Designing a minibinder for phosphoribosyl-ATP pyrophosphatase

The starting design is a 73-residue helical minibinder set against phosphoribosyl-ATP pyrophosphatase from a Planctomycetaceae bacterium. All structures and effects on binding described here are computed, not measured in a laboratory.

Target sequence: MTSDRHILAQLMTVIEDRKTNPPPRSYTTKLFDGGVAKIGEKITEEAAEVVEAAEQAEDDAGRQQLVHEAADLIYHLWVMLGHCGIPLEQVEQELAGRFGVSGLDEKAARQAHSPPPGGADD

Starting design: SAEIERKLRGKAEIETLIKMVLDGEITFETFREIVDAVAAENGLKSSYVNIVFDLTDYGVEQQAKAEAEKKNQ

Predicted complex (target, then binder):
Amino acid sequence: MTSDRHILAQLMTVIEDRKTNPPPRSYTTKLFDGGVAKIGEKITEEAAEVVEAAEQAEDDAGRQQLVHEAADLIYHLWVMLGHCGIPLEQVEQELAGRFGVSGLDEKAARQAHSPPPGGADD
Amino acid sequence: SAEIERKLRGKAEIETLIKMVLDGEITFETFREIVDAVAAENGLKSSYVNIVFDLTDYGVEQQAKAEAEKKNQ
């Protein structure tokens, strides 16, 4: 069936696959091999770069740099989840609980609100 | 800044190369060579390039699996 998963869930799928099926020359595999210390170092580095980019996000180029640093931070957070065997759904359930929604109900509600596949014209 | 602008141009070029390798217009080996050159020329971080390679390699793998499944139908 066609997957309509959010890009962040698709990212987590790739990271989990790389843990189980490591290719011979993989950055993600090197992160896993380095463990919490290596992955944590990258998380801290990218978080600082997000703050720095935000301080300079006054034009389109600076805002695009912030987008890049945010994507890099998210990548390394997902790698830490994968290293520790935490499925992304558990993080989603934690946040859903703070909104007062169970994880199963939130997942069903998100799927019900998926936009139709392509084809709509202005 | 000029450095940020150069990095953004390099990333845009790499995004075009990603589409080309996924479309089969270039091989993954050729893709890696050109991306390394673009990254070096534009000062792109090695972590960015390495993430691109991992995600794109996965994309190529999924396309190969989908082609094999069509052949078996």
């Amino acid at each position: 069936m066609t997957s309509d998963r959010h890009i962040l869930a698709q990212l987590m799928t790739v990271i989990e696959d790389r843990k189980t099926n490591p290719p011979p020359r993989s950055y993600t595999t090197k992160l896993f091999d380095g463990g919490v210390a290596k992955i944590g170092e990258k998380i801290t580095e990218e978080a600082a770069e997000v703050v720095e980019a935000a301080e300079q996000a006054e034009d389109d180029a600076g805002r695009q740099q912030l987008v890049h640093e945010a994507a890099d931070l998210i990548y390394h957070l997902w790698v830490m989840l994968g290293h520790c065997g935490i499925p992304l759904e558990q993080v989603e359930q934690e946040l859903a609980g703070r909104f007062g929604v169970s994880g199963l109900d939130e997942k069903a509600a998100r799927q019900a609100h998926s936009p139709p596949p392509g084809g709509a014209d202005d | 800044s000029a450095e940020i602008e150069r990095k953004l141009r390099g990333k845009a070029e790499i995004e075009t190369l990603i589409k080309m390798v996924l479309d089969g217009e270039i091989t993954f080996e050729t893709f890696r060579e050109i991306v390394d050159a673009v990254a070096a020329e534009n000062g792109l971080k090695s972590s960015y390039v390495n993430i691109v390679f991992d995600l794109t390699d996965y994309g190529v793998e999924q396309q190969a699996k989908a082609e094999a499944e069509k052949k078996n139908q």

The binder's helix 3 lies along the target, with N50 and I51 against target Y27, D54 hydrogen-bonded around target S26 to T28, and L55 on target L11 and V14. Binder D57, Y58 and E61 gather around target R18. In helix 1, binder I4, L8 and K11 meet the target between A61 and H68, while K45, in a binder loop, reaches an acidic patch. Each variant is compared with the parent sequence, the best design so far.

1. What does N50G, in binder helix 3, do? Prediction: The variant is predicted to bind more tightly. The asparagine packs against target Y27, whereas glycine only grazes it. Removing the side chain may let the helix settle more comfortably beside the ring. N50G joins the parent sequence.

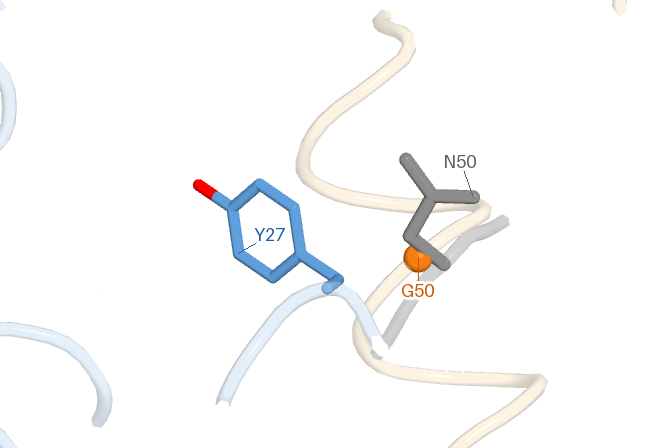
N50G beside target Y27, with the old side chain in gray, the new one in orange and target residues in blue, as in all the close-ups. Here and below, any dashes link polar atoms that lie close in one sampled model; only those that persist from model to model count as bonds in the text.

2. How does S47I, near the start of binder helix 3, fare? Prediction: It is predicted to bind much more weakly and is dropped. Isoleucine still rests on target Y27 but cannot make serine's hydrogen bond to target E46. A larger, nonpolar group probably fits poorly next to that carboxylate.

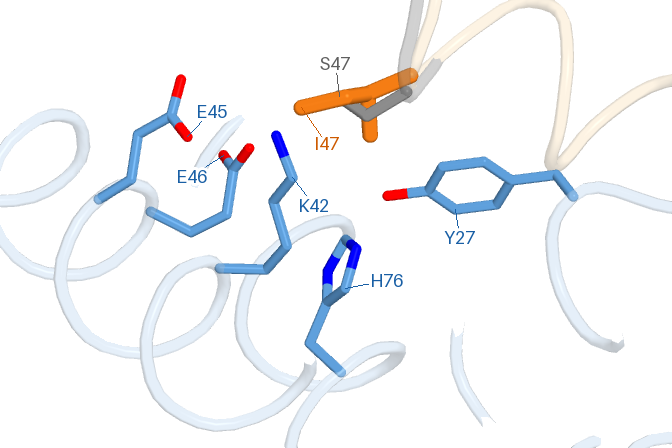
S47I with target Y27, K42, E45, E46 and H76.

3. What follows from G50F in binder helix 3? Prediction: Much weaker binding is predicted, and glycine stays. Glycine lightly touches target Y27, but with phenylalanine the binder has no reliable modelled placement. The ring may be too large for the space, though its contacts cannot be judged.

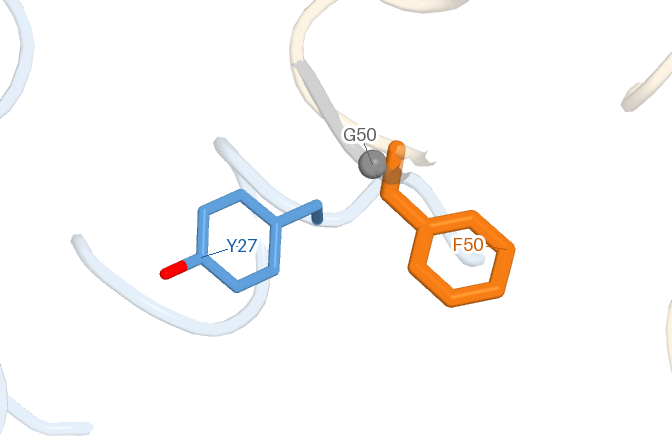
G50F with target Y27.

4. What is the effect of I4K in binder helix 1? Prediction: The variant is predicted to bind about as tightly as the parent sequence, which is kept. Isoleucine packs on target A61, while lysine instead hydrogen-bonds to the backbone of target Q56. One contact may offset the other.

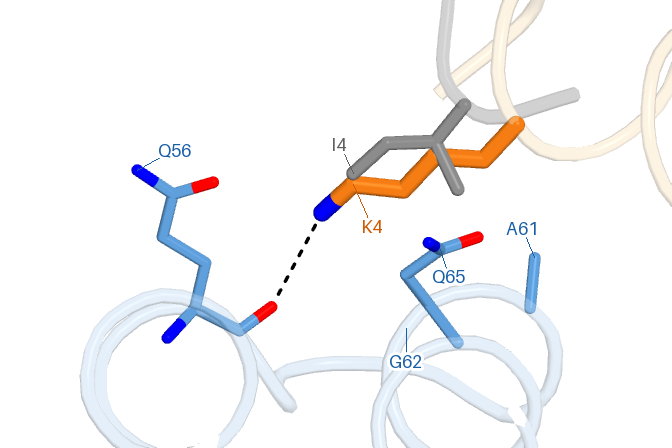
I4K with target Q56, A61, G62 and Q65.

5. What happens with S47G in binder helix 3? Prediction: This variant is predicted to bind more weakly, so serine stays. Glycine gives up the hydrogen bond to target E46 and most of the contact with target Y27. Being small is apparently not enough here.

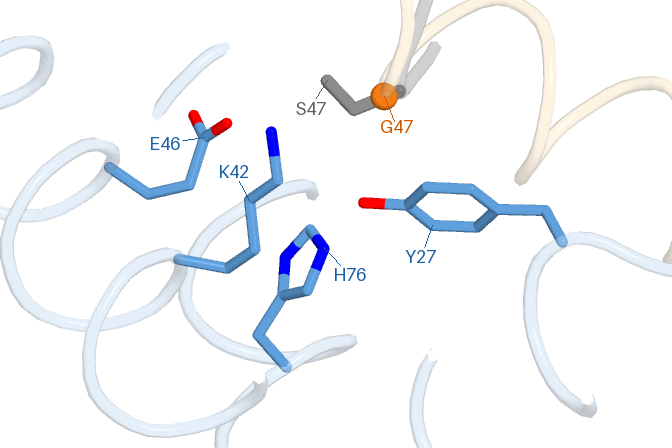
S47G with target Y27, K42, E46 and H76.

6. How does G50P, in binder helix 3, compare? Prediction: The binder is predicted to bind more weakly, and the edit is discarded. Proline packs on target Y27 where glycine only brushes it, but binder S47 loses its own contact with that ring. Proline's added bulk and constrained backbone may shift this end of the helix.

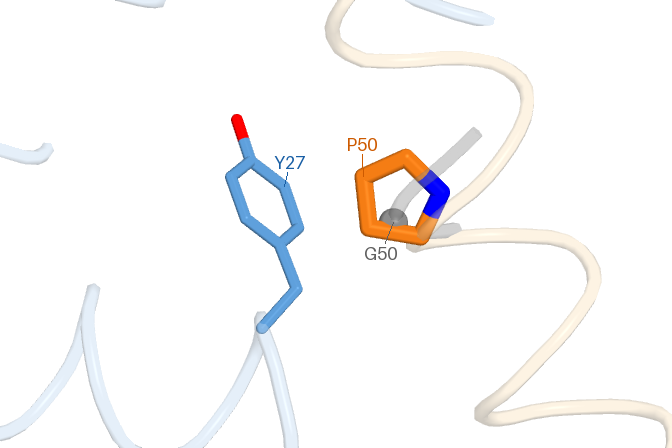
G50P with target Y27.

7. What does K45T, in the binder loop before helix 3, do? Prediction: Predicted binding is essentially unchanged, and lysine is retained. Threonine loses the salt bridges to target E46, E49, E69 and D72 and finds no lasting partner, while binder L55 gains contact with target Y75. The new packing may compensate, or the salt bridges may barely repay the cost of stripping water from the charges.

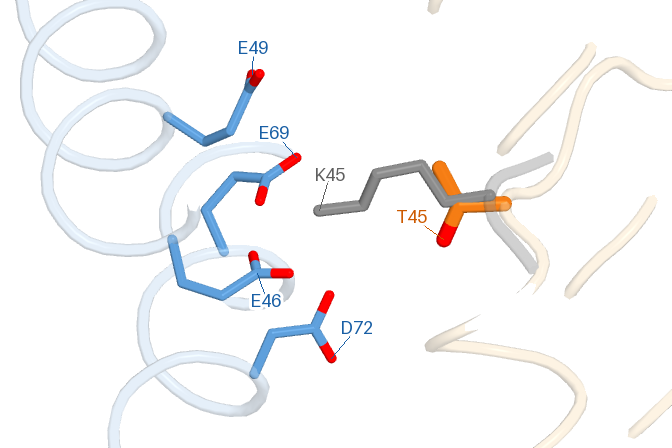
K45T with target E46, E49, E69 and D72.

8. What comes of D54E in binder helix 3? Prediction: Tighter binding is predicted. Like aspartate, glutamate hydrogen-bonds to target S26 and T28 and to the backbone of Y27 and T28. It also forms a salt bridge with target R18 and packs on R18 and T28, in place of packing on S26. The extra methylene seems to bring the arginine within reach while preserving the hydrogen bonds. D54E is carried forward.

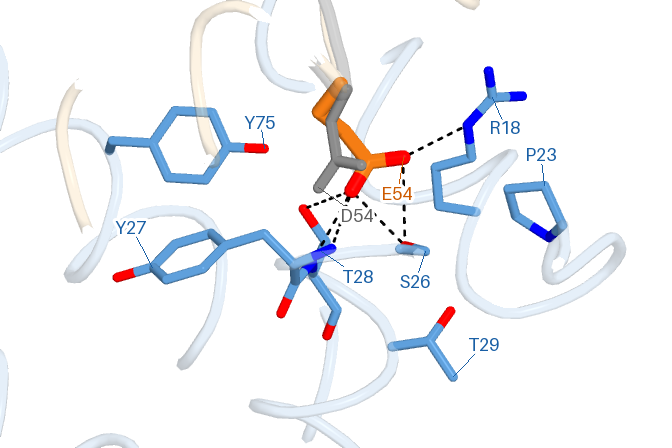
D54E with target R18, P23, S26, Y27, T28, T29 and Y75.

9. How does E61Y, further along binder helix 3, fare? Prediction: The variant is predicted to bind much more weakly and is set aside. Glutamate forms a salt bridge with target R18 despite lying near the like charge of target D17, whereas tyrosine makes no persistent contact. The attraction to arginine probably outweighs the repulsion.

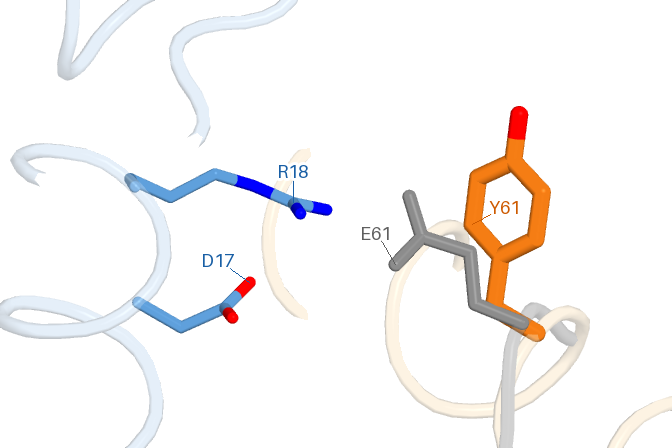
E61Y with target D17 and R18.

10. What is the effect of K11Y in binder helix 1? Prediction: It is predicted to bind more tightly. In the parent sequence, the lysine now only skims target H68. Tyrosine packs on target Q65 and H68 and hydrogen-bonds to Q65, and binder I51 gains contact with target D72. A broad ring with a polar tip seems to suit this polar surface. K11Y enters the parent sequence.

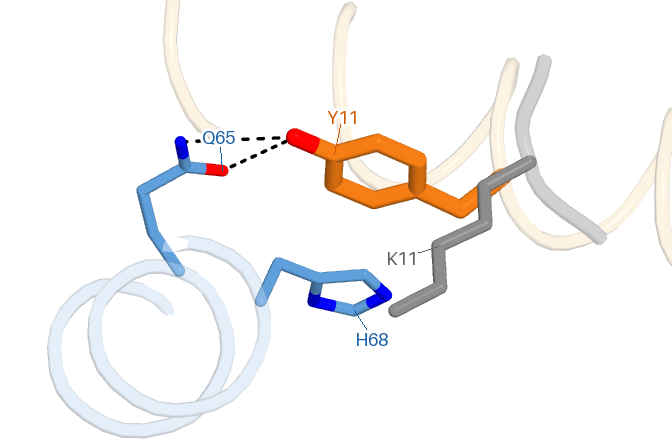
K11Y with target Q65 and H68.

11. What happens with K71Q, near the end of binder helix 3? Prediction: Binding is expected to stay about the same, and the edit is not kept. Neither lysine nor glutamine holds a contact with the target, so this charge probably matters little to the interface.

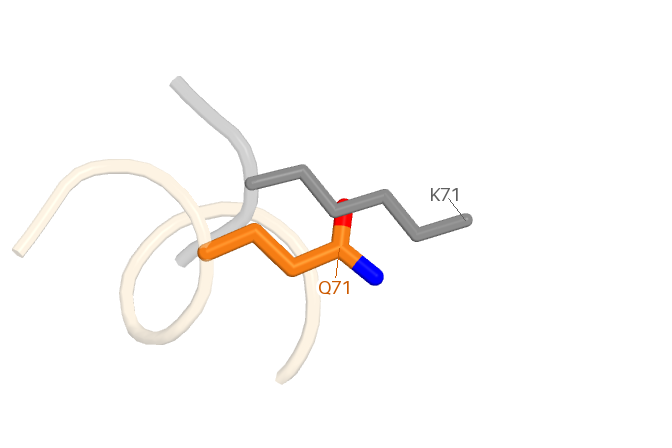
K71Q, with no target residue near enough to draw.

12. What does I14V, in binder helix 1, do? Prediction: No appreciable change in binding is predicted, and isoleucine remains. Neither side chain engages the target consistently, which may be why losing a methylene goes unnoticed.

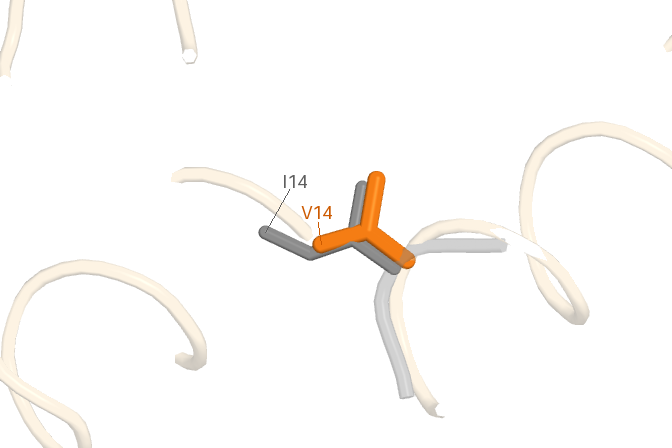
I14V, with no target residue close enough to show.

13. What follows from S47W in binder helix 3? Prediction: The variant is predicted to bind much more weakly and is dropped. Tryptophan hydrogen-bonds to target E46, as serine does, and adds packing on target Y27 and H76. Those contacts do not explain the loss, but the bulky ring may crowd the site.

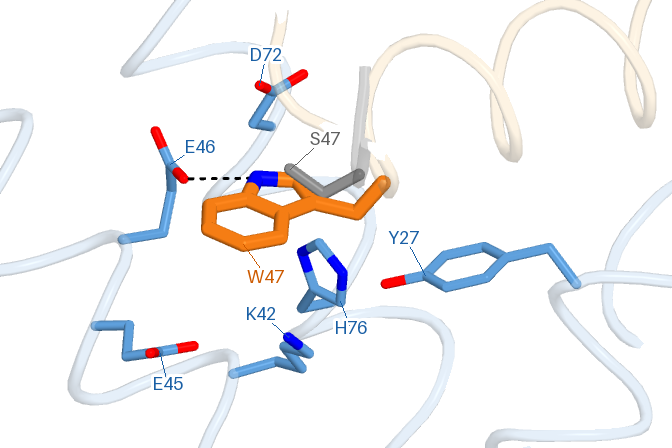
S47W with target Y27, K42, E45, E46, D72 and H76.

14. How does S47V, in binder helix 3, compare? Prediction: Weaker binding is predicted, so serine stays. Valine trades the hydrogen bond to target E46 for packing on target D72, and binder R32 stops packing on target R25. Together, the edits at this position suggest that it needs both small size and a hydrogen-bond donor.

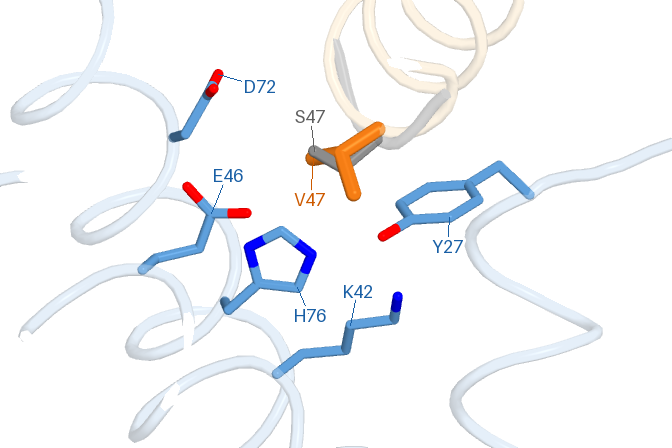
S47V with target Y27, K42, E46, D72 and H76.

15. What comes of D57E in binder helix 3? Prediction: It is predicted to bind about as tightly as the parent sequence, which stands. Aspartate forms a salt bridge with target R18, while glutamate only grazes target R18 and R25. The loss may be tolerated because binder E54 and E61 also pair with R18.

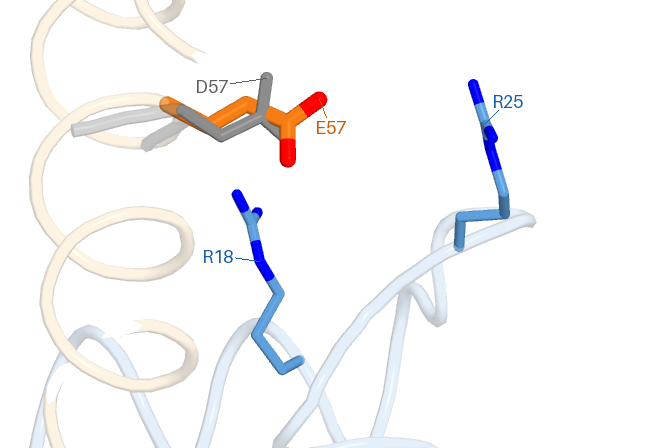
D57E with target R18 and R25.

16. What is the effect of G50V in binder helix 3? Prediction: This variant is predicted to bind much more weakly and is discarded. Valine packs on target Y27, which glycine hardly meets, and binder R32 loses its packing on target R25. Since asparagine, phenylalanine, proline and valine all trail glycine, there is probably little room for a side chain.

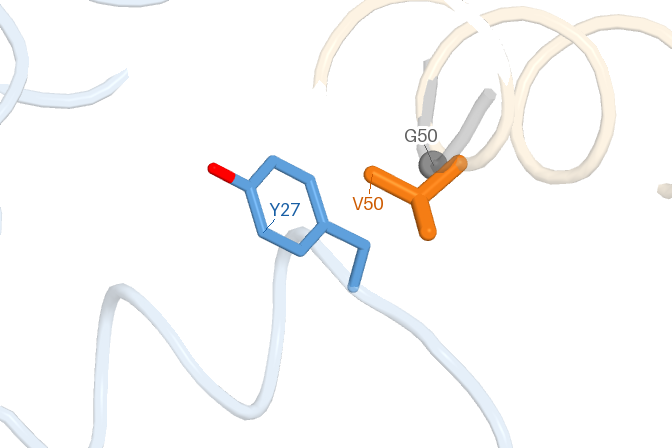
G50V with target Y27.

17. How does E29D, in binder helix 2, fare? Prediction: Predicted binding holds roughly level, and glutamate is kept. The shorter aspartate gives up a salt bridge with target R25 and only just reaches that residue. This pairing with a target loop appears to contribute little.

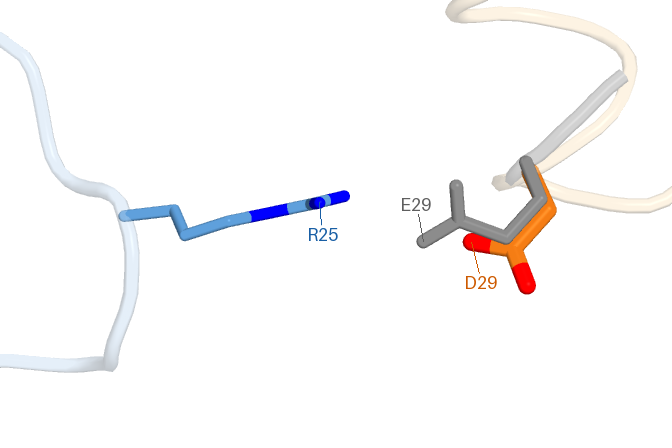
E29D with target R25.

18. What happens with I51M in binder helix 3? Prediction: The variant is predicted to bind more weakly, so isoleucine remains. Isoleucine packs on target Y27, D72 and Y75, but methionine retains only Y75. The compact, branched side chain probably fills this space better than a long, flexible one.

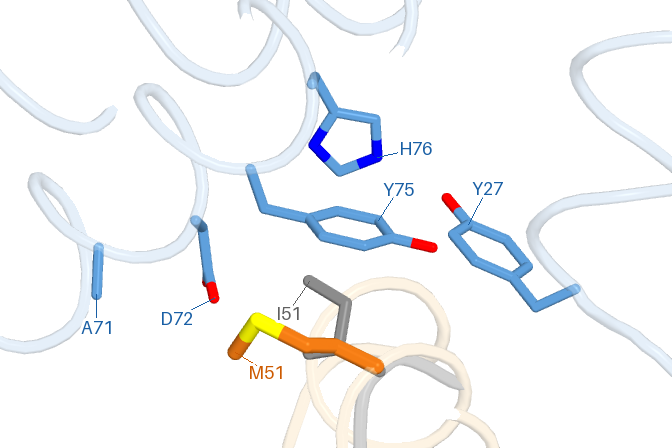
I51M with target Y27, A71, D72, Y75 and H76.

19. What does D36N, in binder helix 2, do? Prediction: Binding is predicted to be much the same, and the edit is not adopted. Neither aspartate nor asparagine has a stable target contact, so removing the charge likely leaves the interface undisturbed.

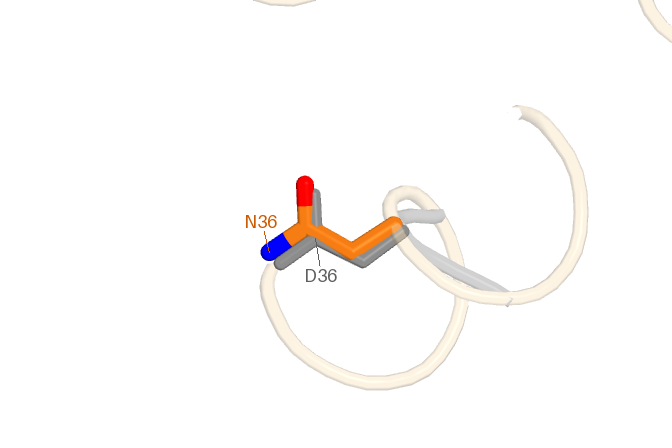
D36N, with no target residue near enough to draw.

The best design overall carries N50G, D54E and K11Y. It is predicted to bind much more tightly than the starting design, and its interface is modelled with confidence.

Final design: SAEIERKLRGYAEIETLIKMVLDGEITFETFREIVDAVAAENGLKSSYVGIVFELTDYGVEQQAKAEAEKKNQ

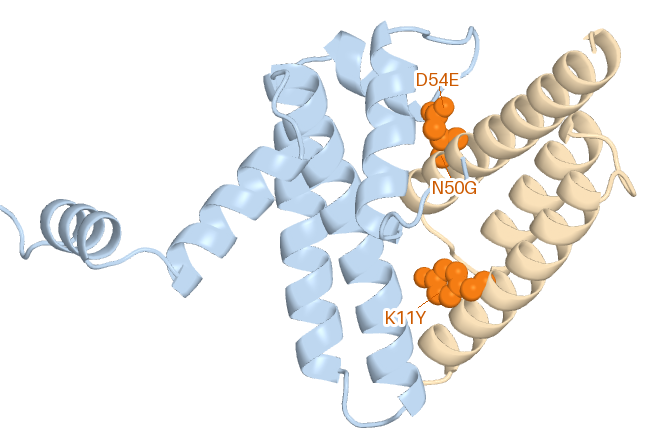
The whole final complex, with the target in pale blue, the binder in pale orange and side chains that differ from the start as orange spheres.

For this target, the predictions favor a binder whose helix 3 fits closely beside target Y27: a small hydrogen-bonding serine at binder position 47, glycine at 50 and a branched, hydrophobic isoleucine at 51. Further along, they favor glutamate at 54, linking target R18 with the S26 to T28 stretch, and glutamate at 61, also paired with R18. In helix 1, they favor tyrosine at 11 against target Q65 and H68. Binder L8, L55 and Y58 supply further packing in the model, though no variant tests them.

The edits tried at binder positions 4, 14, 29, 36, 45, 57 and 71 barely move predicted binding, even where salt bridges disappear. The predictions argue against bulky or nonpolar side chains or glycine at 47, added bulk at 50, methionine at 51 and trading the charge at 61 for a tyrosine ring.